# Fitting an antibody to the oily and charged face of Ten1

How do you cover a greasy patch when positive charges sit right beside it? This site on Verticillium Ten1, a subunit of the CST complex, mixes leucine, isoleucine and aromatic side chains with a lysine, an arginine and a proline-rich loop. Burying the first group displaces water profitably, while burying polar groups is costly unless they find partners.

The target sequence: MSRGPLPSQICLLADLSVKSPGDKVRFLGCVTAYTVATATLVLCHSFPSGTDTAAHVDVKLVLESLTGEQVRIGEWVNIIGYITSKVLKDASQYAHQPTSSRNEVSVQALLLWSAGPMQVQRYEELLSSNKKYAA

The starting antibody Fv: VH: QVQLVQSGAELKKPGASVKLSCKASGYTFTDYFISWVKQATGQGLEWIGEIFPLVGIAYYNEKFKGRATLTADKSTSTAYMELRSLRSEDSAVYFCARNVDFDASDIWGTGTTVTVSS VL: DIQMTQSPSSLSASVGDRVTITCKASDHIFKDVAWYQQKPGQAPRLLISGASNLQTGVPSRFSGSGTGKDYTLTISSLQPEDFATYYCQQYYGIRHTFGGGTKVEIK

Residues are numbered sequentially along each chain, not by an antibody scheme. Every structure and outcome here is computed, and none is measured at the bench. Each variant is compared with the template, the best design so far.

## Light D32→H + Y92→F

Do these changes make the antibody less sticky toward Ten1?

Prediction: No, stickier, and this variant becomes the template.

In CDR-L1, light D32 forms a salt bridge with target K24. Histidine instead rests against that lysine and hydrogen-bonds to the target's G22 backbone. In CDR-L3, light F92 keeps its contact with target Y82 and adds G22, while light F30 reaches target P21. Broader packing may outweigh the lost charge pair.

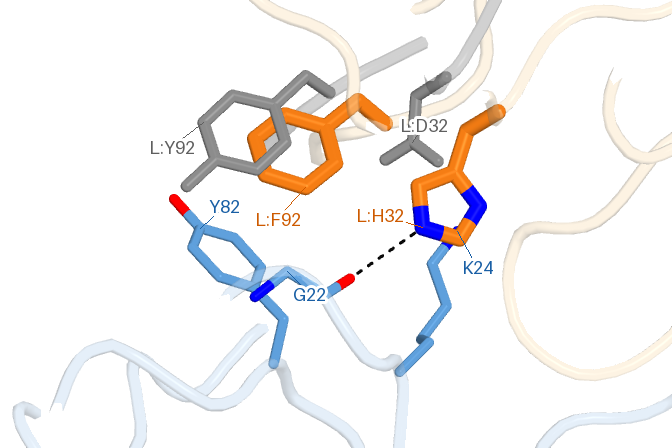
Light D32→H + Y92→F beside target G22, K24 and Y82, with old side chains gray, new ones orange and target residues blue. These views use one predicted model apiece and draw its polar contacts as dashes; the text goes by what most predictions agree on, which may be fewer bonds.

## Light Q55→T + F92→W

Can this variant out-bind the template?

Prediction: No, it falls short.

In CDR-L2, light T55 loses glutamine's contact with target P5. Light W92 touches the same target G22 and Y82 as phenylalanine, and light F30 lets go of target P21. The larger ring finds no new partner and may disturb its neighbor.

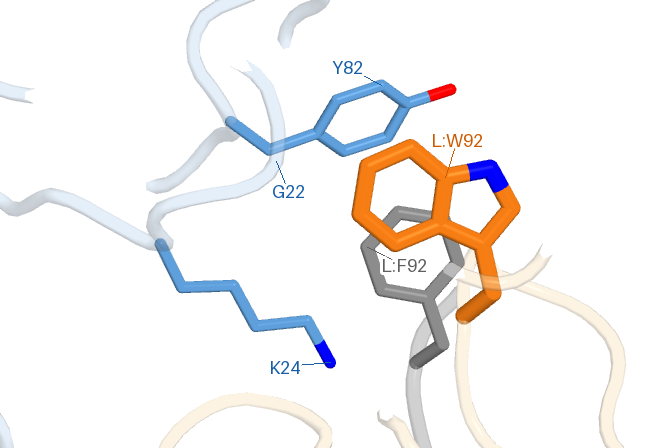
Light F92→W near target G22, K24 and Y82.

## Heavy F102→Y + light G93→Y

Do these changes make a weaker binder?

Prediction: Yes, far weaker.

The template's heavy F102, in CDR-H3, nestles against target I80, L110 and L111, while light G93 grazes L110. The variant cannot be placed reliably, so its contacts are unknown. A hydroxyl among oily groups, or a ring replacing glycine, could be responsible.

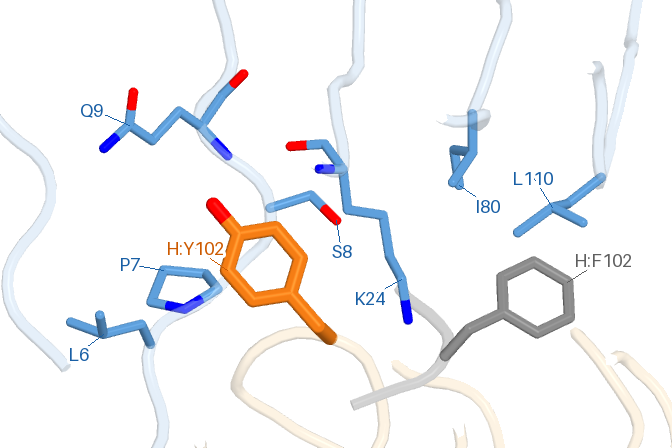
Heavy F102→Y, overlaid on the earlier pose, near target K24, I80 and L110.

## Heavy F52→L + light Q55→R

Does this pair undermine what the template does well?

Prediction: Yes, severely.

Heavy F52, in CDR-H2, lies against target L111 and W113, and light Q55 meets target P5. No trustworthy arrangement emerges for the variant. Leucine may cover the tryptophan less well than a flat ring does, though the new arginine is also a suspect.

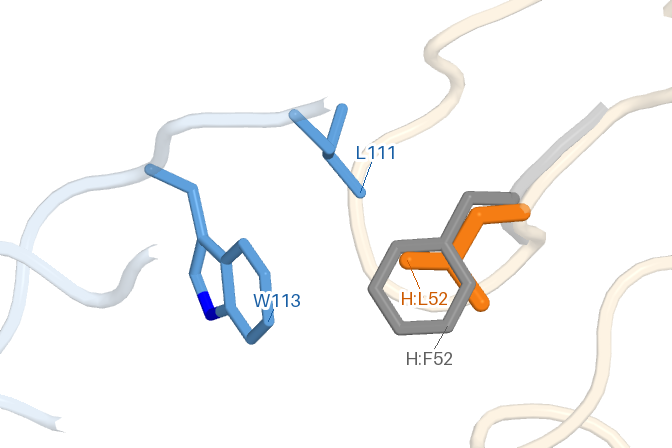
Heavy F52→L, overlaid on the earlier pose, beside target L111 and W113.

## Light F30→Y + Y91→H

What happens to binding with these changes?

Prediction: It improves, and the template takes both.

Light Y30 covers target P21 and G22 just as phenylalanine does. Light H91 preserves a backbone hydrogen bond to target K24. With the same partners before and after, the contacts do not explain the gain.

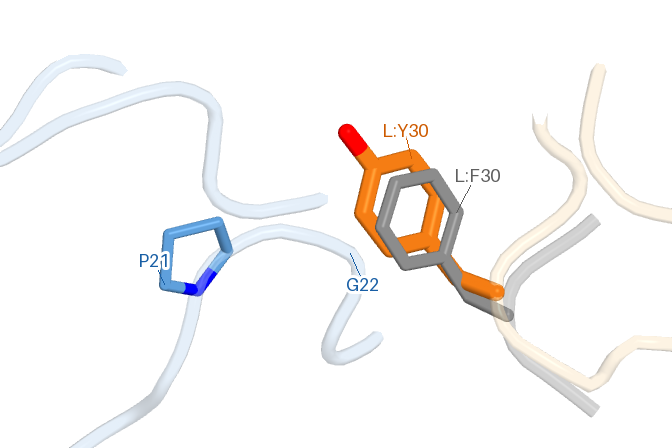
Light F30→Y beside target P21 and G22.

## Heavy V55→M + D101→E

Is this pair favorable for binding?

Prediction: No, strongly unfavorable.

Heavy M55 still touches target W113. Heavy E101 keeps aspartate's salt bridge to target R26 and its I80 contact, adding hydrogen bonds to target S8 and K24. Heavy Y32 gains target P7, but heavy F33 loses target I80 and heavy L54 loses W113. The longer side chains may buy polar contacts at the expense of hydrophobic fit.

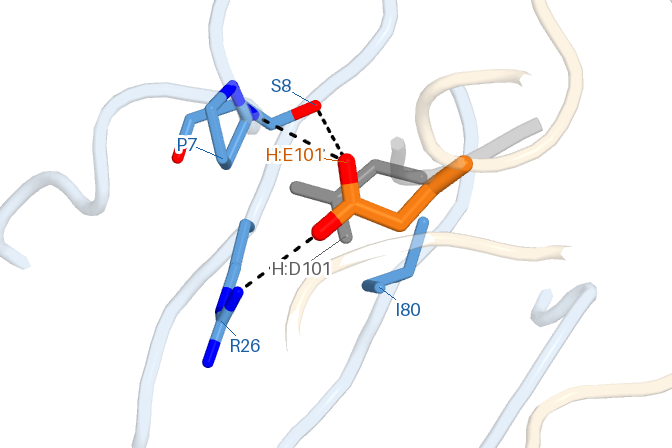
Heavy D101→E among target P7, S8, R26 and I80.

## Heavy F33→Y + light F92→Y

Is this variant less sticky toward Ten1?

Prediction: Yes, much less.

Heavy F33, in CDR-H1, covers target I80 and L111, and light F92 meets target G22 and Y82. With a hydroxyl added to each, the modelled complex becomes too uncertain to read. Burying either hydroxyl without a partner could be costly.

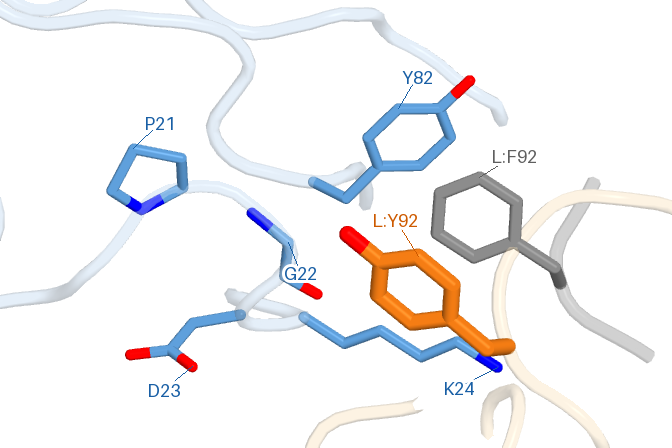
Light F92→Y near target G22, K24 and Y82.

## Light S49→R + Q55→N

Can these changes beat the template?

Prediction: Yes, they can, and both carry forward.

At light 49, a framework position, serine touches target P5, whereas arginine leans on target L6. Light N55 gives up glutamine's faint brush with target R3, G4 and P5. Light F92 also gains a backbone hydrogen bond to target K24. Arginine's long hydrocarbon stem plausibly suits the leucine, though neither change is tested alone.

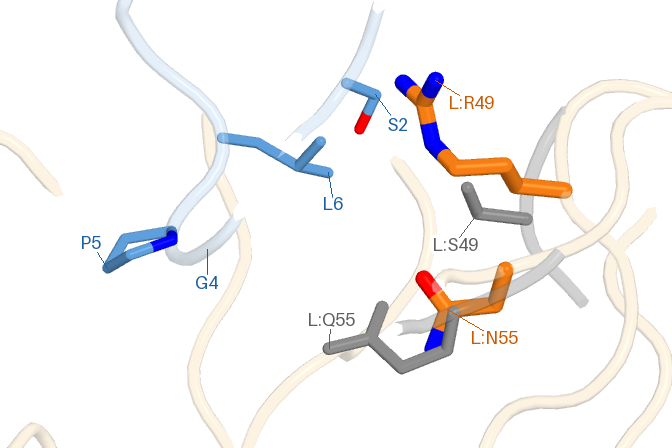
Light S49→R + Q55→N near target S2, G4, P5 and L6.

## Heavy N99→D + light I94→D

Does this pair weaken the binder?

Prediction: Yes, by a wide margin.

Heavy 99 has no lasting target contact in either form. Light I94 sits against target L61 and L110, which aspartate only skims. Heavy F102 loses target L111, and light F92 loses its bond to target K24. A charge beside leucines looks unhelpful, but heavy D99 could also unsettle CDR-H3.

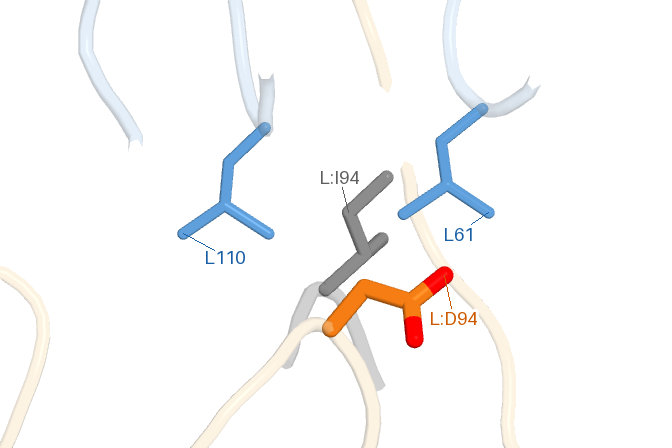
Light I94→D beside target L61 and L110.

## Heavy V100→S + light I94→D

Do these changes undercut the template?

Prediction: No, the variant keeps pace, and the template stays.

Heavy V100 rests on target L6 and P7. Serine keeps P7 and hydrogen-bonds to the L6 backbone, while heavy D101 gains target S8. Light D94 again only skims its leucines, heavy F33 loses target I80 and L111, and heavy Y59 loses L111. Light I94→D is therefore not always ruinous: either serine compensates here, or heavy N99→D drives much of the previous drop.

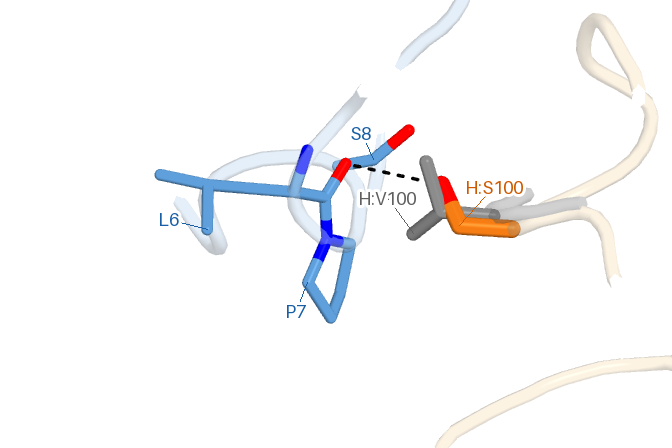
Heavy V100→S near target L6, P7 and S8.

## Light R49→S + F92→Y

How does binding respond to these two reversions?

Prediction: It gets much weaker.

Light S49 trades target L6 for a glancing contact with P5. Light Y92 keeps target Y82 but loses the backbone bond to target K24. Heavy D101 gains a backbone bond to K24 while losing its salt bridge to target R26. Heavy F102 leaves target I80, and light Y30 leaves target P21. The disturbance seems to spread across both chains.

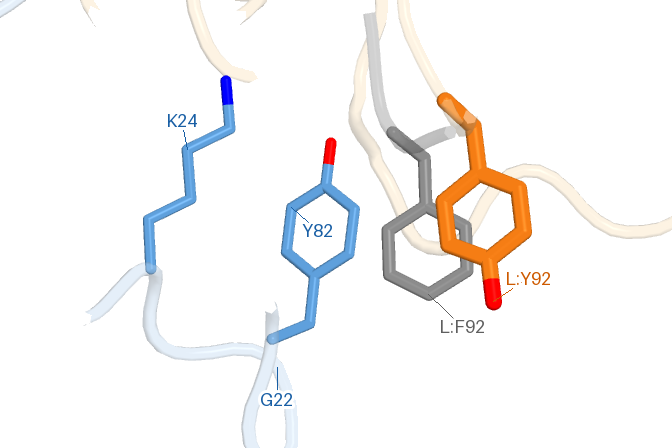
Light F92→Y beside target G22, K24 and Y82.

## Heavy Y32→F + light H32→Y

Is this a favorable pair of changes?

Prediction: It is about neutral, so the template stands.

Without its hydroxyl, heavy 32 loses a hydrogen bond to the target's L6 backbone. Light Y32 still lies against target K24, adds P5, and bonds to the backbone of K24 instead of G22. The antibody shifts: light K31 reaches target S2 and P5, heavy D103 meets target P7, and heavy V100 leaves L6. Gains and losses apparently cancel.

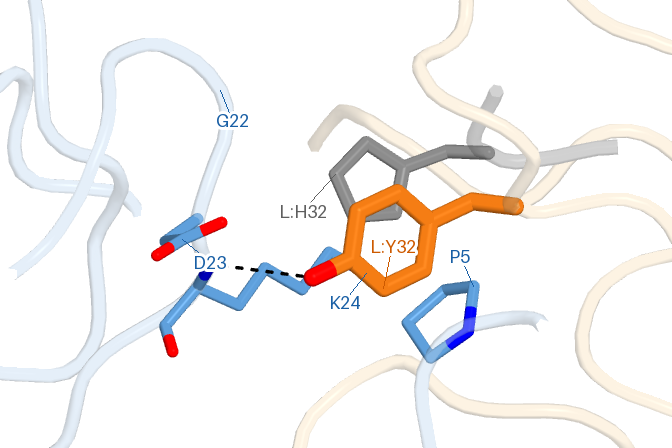
Light H32→Y near target P5, G22, D23 and K24.

## Heavy F33→P + F102→P

Does this variant lose stickiness toward Ten1?

Prediction: Yes, a great deal.

Both phenylalanines cover target I80 and L111, and heavy F102 also reaches target L110 and makes a backbone hydrogen bond to target K24. The double proline variant yields no dependable complex. Proline removes the aromatic surface and restricts the backbone, and either effect could matter.

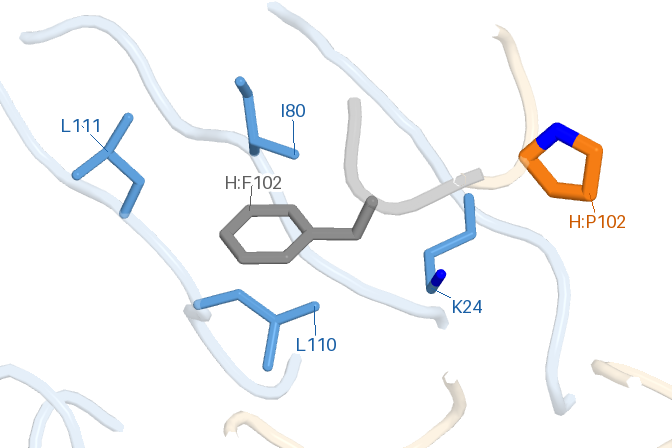
Heavy F102→P, overlaid on the earlier pose, near target K24, I80, L110 and L111.

## Heavy V55→Q + Y59→F

Can this pair outdo the template?

Prediction: No, it falls far short.

Heavy Q55 still meets target W113, but with a more polar side chain. Heavy Y59 hydrogen-bonds to the target's L110 backbone and rests on L111, whereas phenylalanine only grazes both. Heavy V100 also loses target L6. The hydroxyl may be an anchor, although glutamine could share the blame.

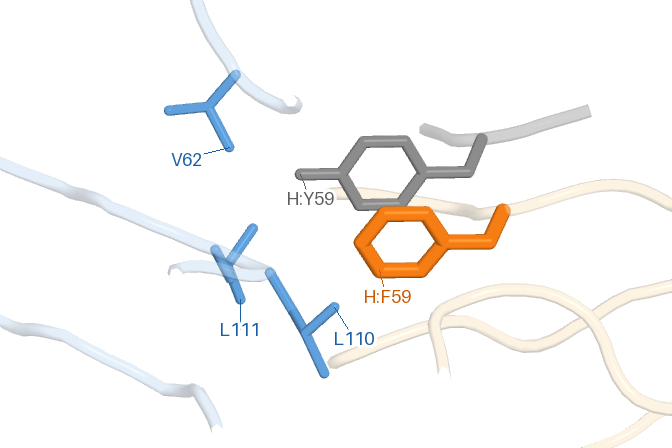
Heavy Y59→F beside target V62, L110 and L111.

## Heavy V100→A + light H32→N

Is the antibody a weaker binder with these changes?

Prediction: Yes, weaker.

Heavy A100 touches target P5 and L6 instead of L6 and P7. Light N32 hydrogen-bonds to target K24 but gives up histidine's packing and its G22 bond. Heavy D101 bonds to target S8 and loses the R26 salt bridge. Heavy F33 loses target I80, and light F92 its K24 bond. Two smaller side chains may leave the interface less well supported.

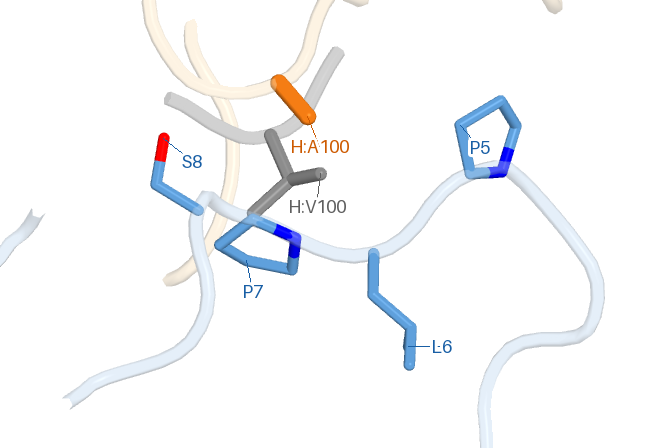
Heavy V100→A near target P5, L6, P7 and S8.

## The final design

The best design overall carries light F30→Y + D32→H + S49→R + Q55→N + Y91→H + Y92→F, with the heavy chain unchanged. It is predicted to bind far better than the start, with a confidently modelled interface.

Its sequence: VH: QVQLVQSGAELKKPGASVKLSCKASGYTFTDYFISWVKQATGQGLEWIGEIFPLVGIAYYNEKFKGRATLTADKSTSTAYMELRSLRSEDSAVYFCARNVDFDASDIWGTGTTVTVSS VL: DIQMTQSPSSLSASVGDRVTITCKASDHIYKHVAWYQQKPGQAPRLLIRGASNLNTGVPSRFSGSGTGKDYTLTISSLQPEDFATYYCQQHFGIRHTFGGGTKVEIK

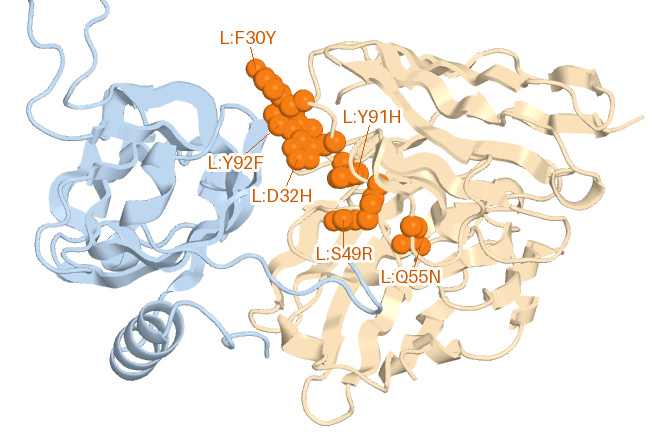
The whole final complex, with the target pale blue, the binder pale orange and side chains that differ from the start as orange spheres.

## What Ten1 wants from a binder

Because the changes come in pairs, single-position preferences remain inferences. The predictions favor keeping the hydrophobic center: heavy F33 and F102 over target I80 and L111, and heavy F52, L54 and V55 against target W113. Around it, they favor heavy Y59 bonding to the target's L110 backbone and a short acid, heavy D101, facing target R26.

Target K24 appears well served by a ring at light 32 and backbone hydrogen bonds from heavy F102, light H91 and light F92, with no need for a salt bridge. The preferred rim has light Y30 over target P21 and G22, light F92 on target Y82, and light R49 on target L6. Heavy 100 and light 94 look more negotiable.

The predictions argue against hydroxyls or prolines at heavy 33 and 102, enlarging light F92, and chasing extra hydrogen bonds at the cost of hydrophobic packing.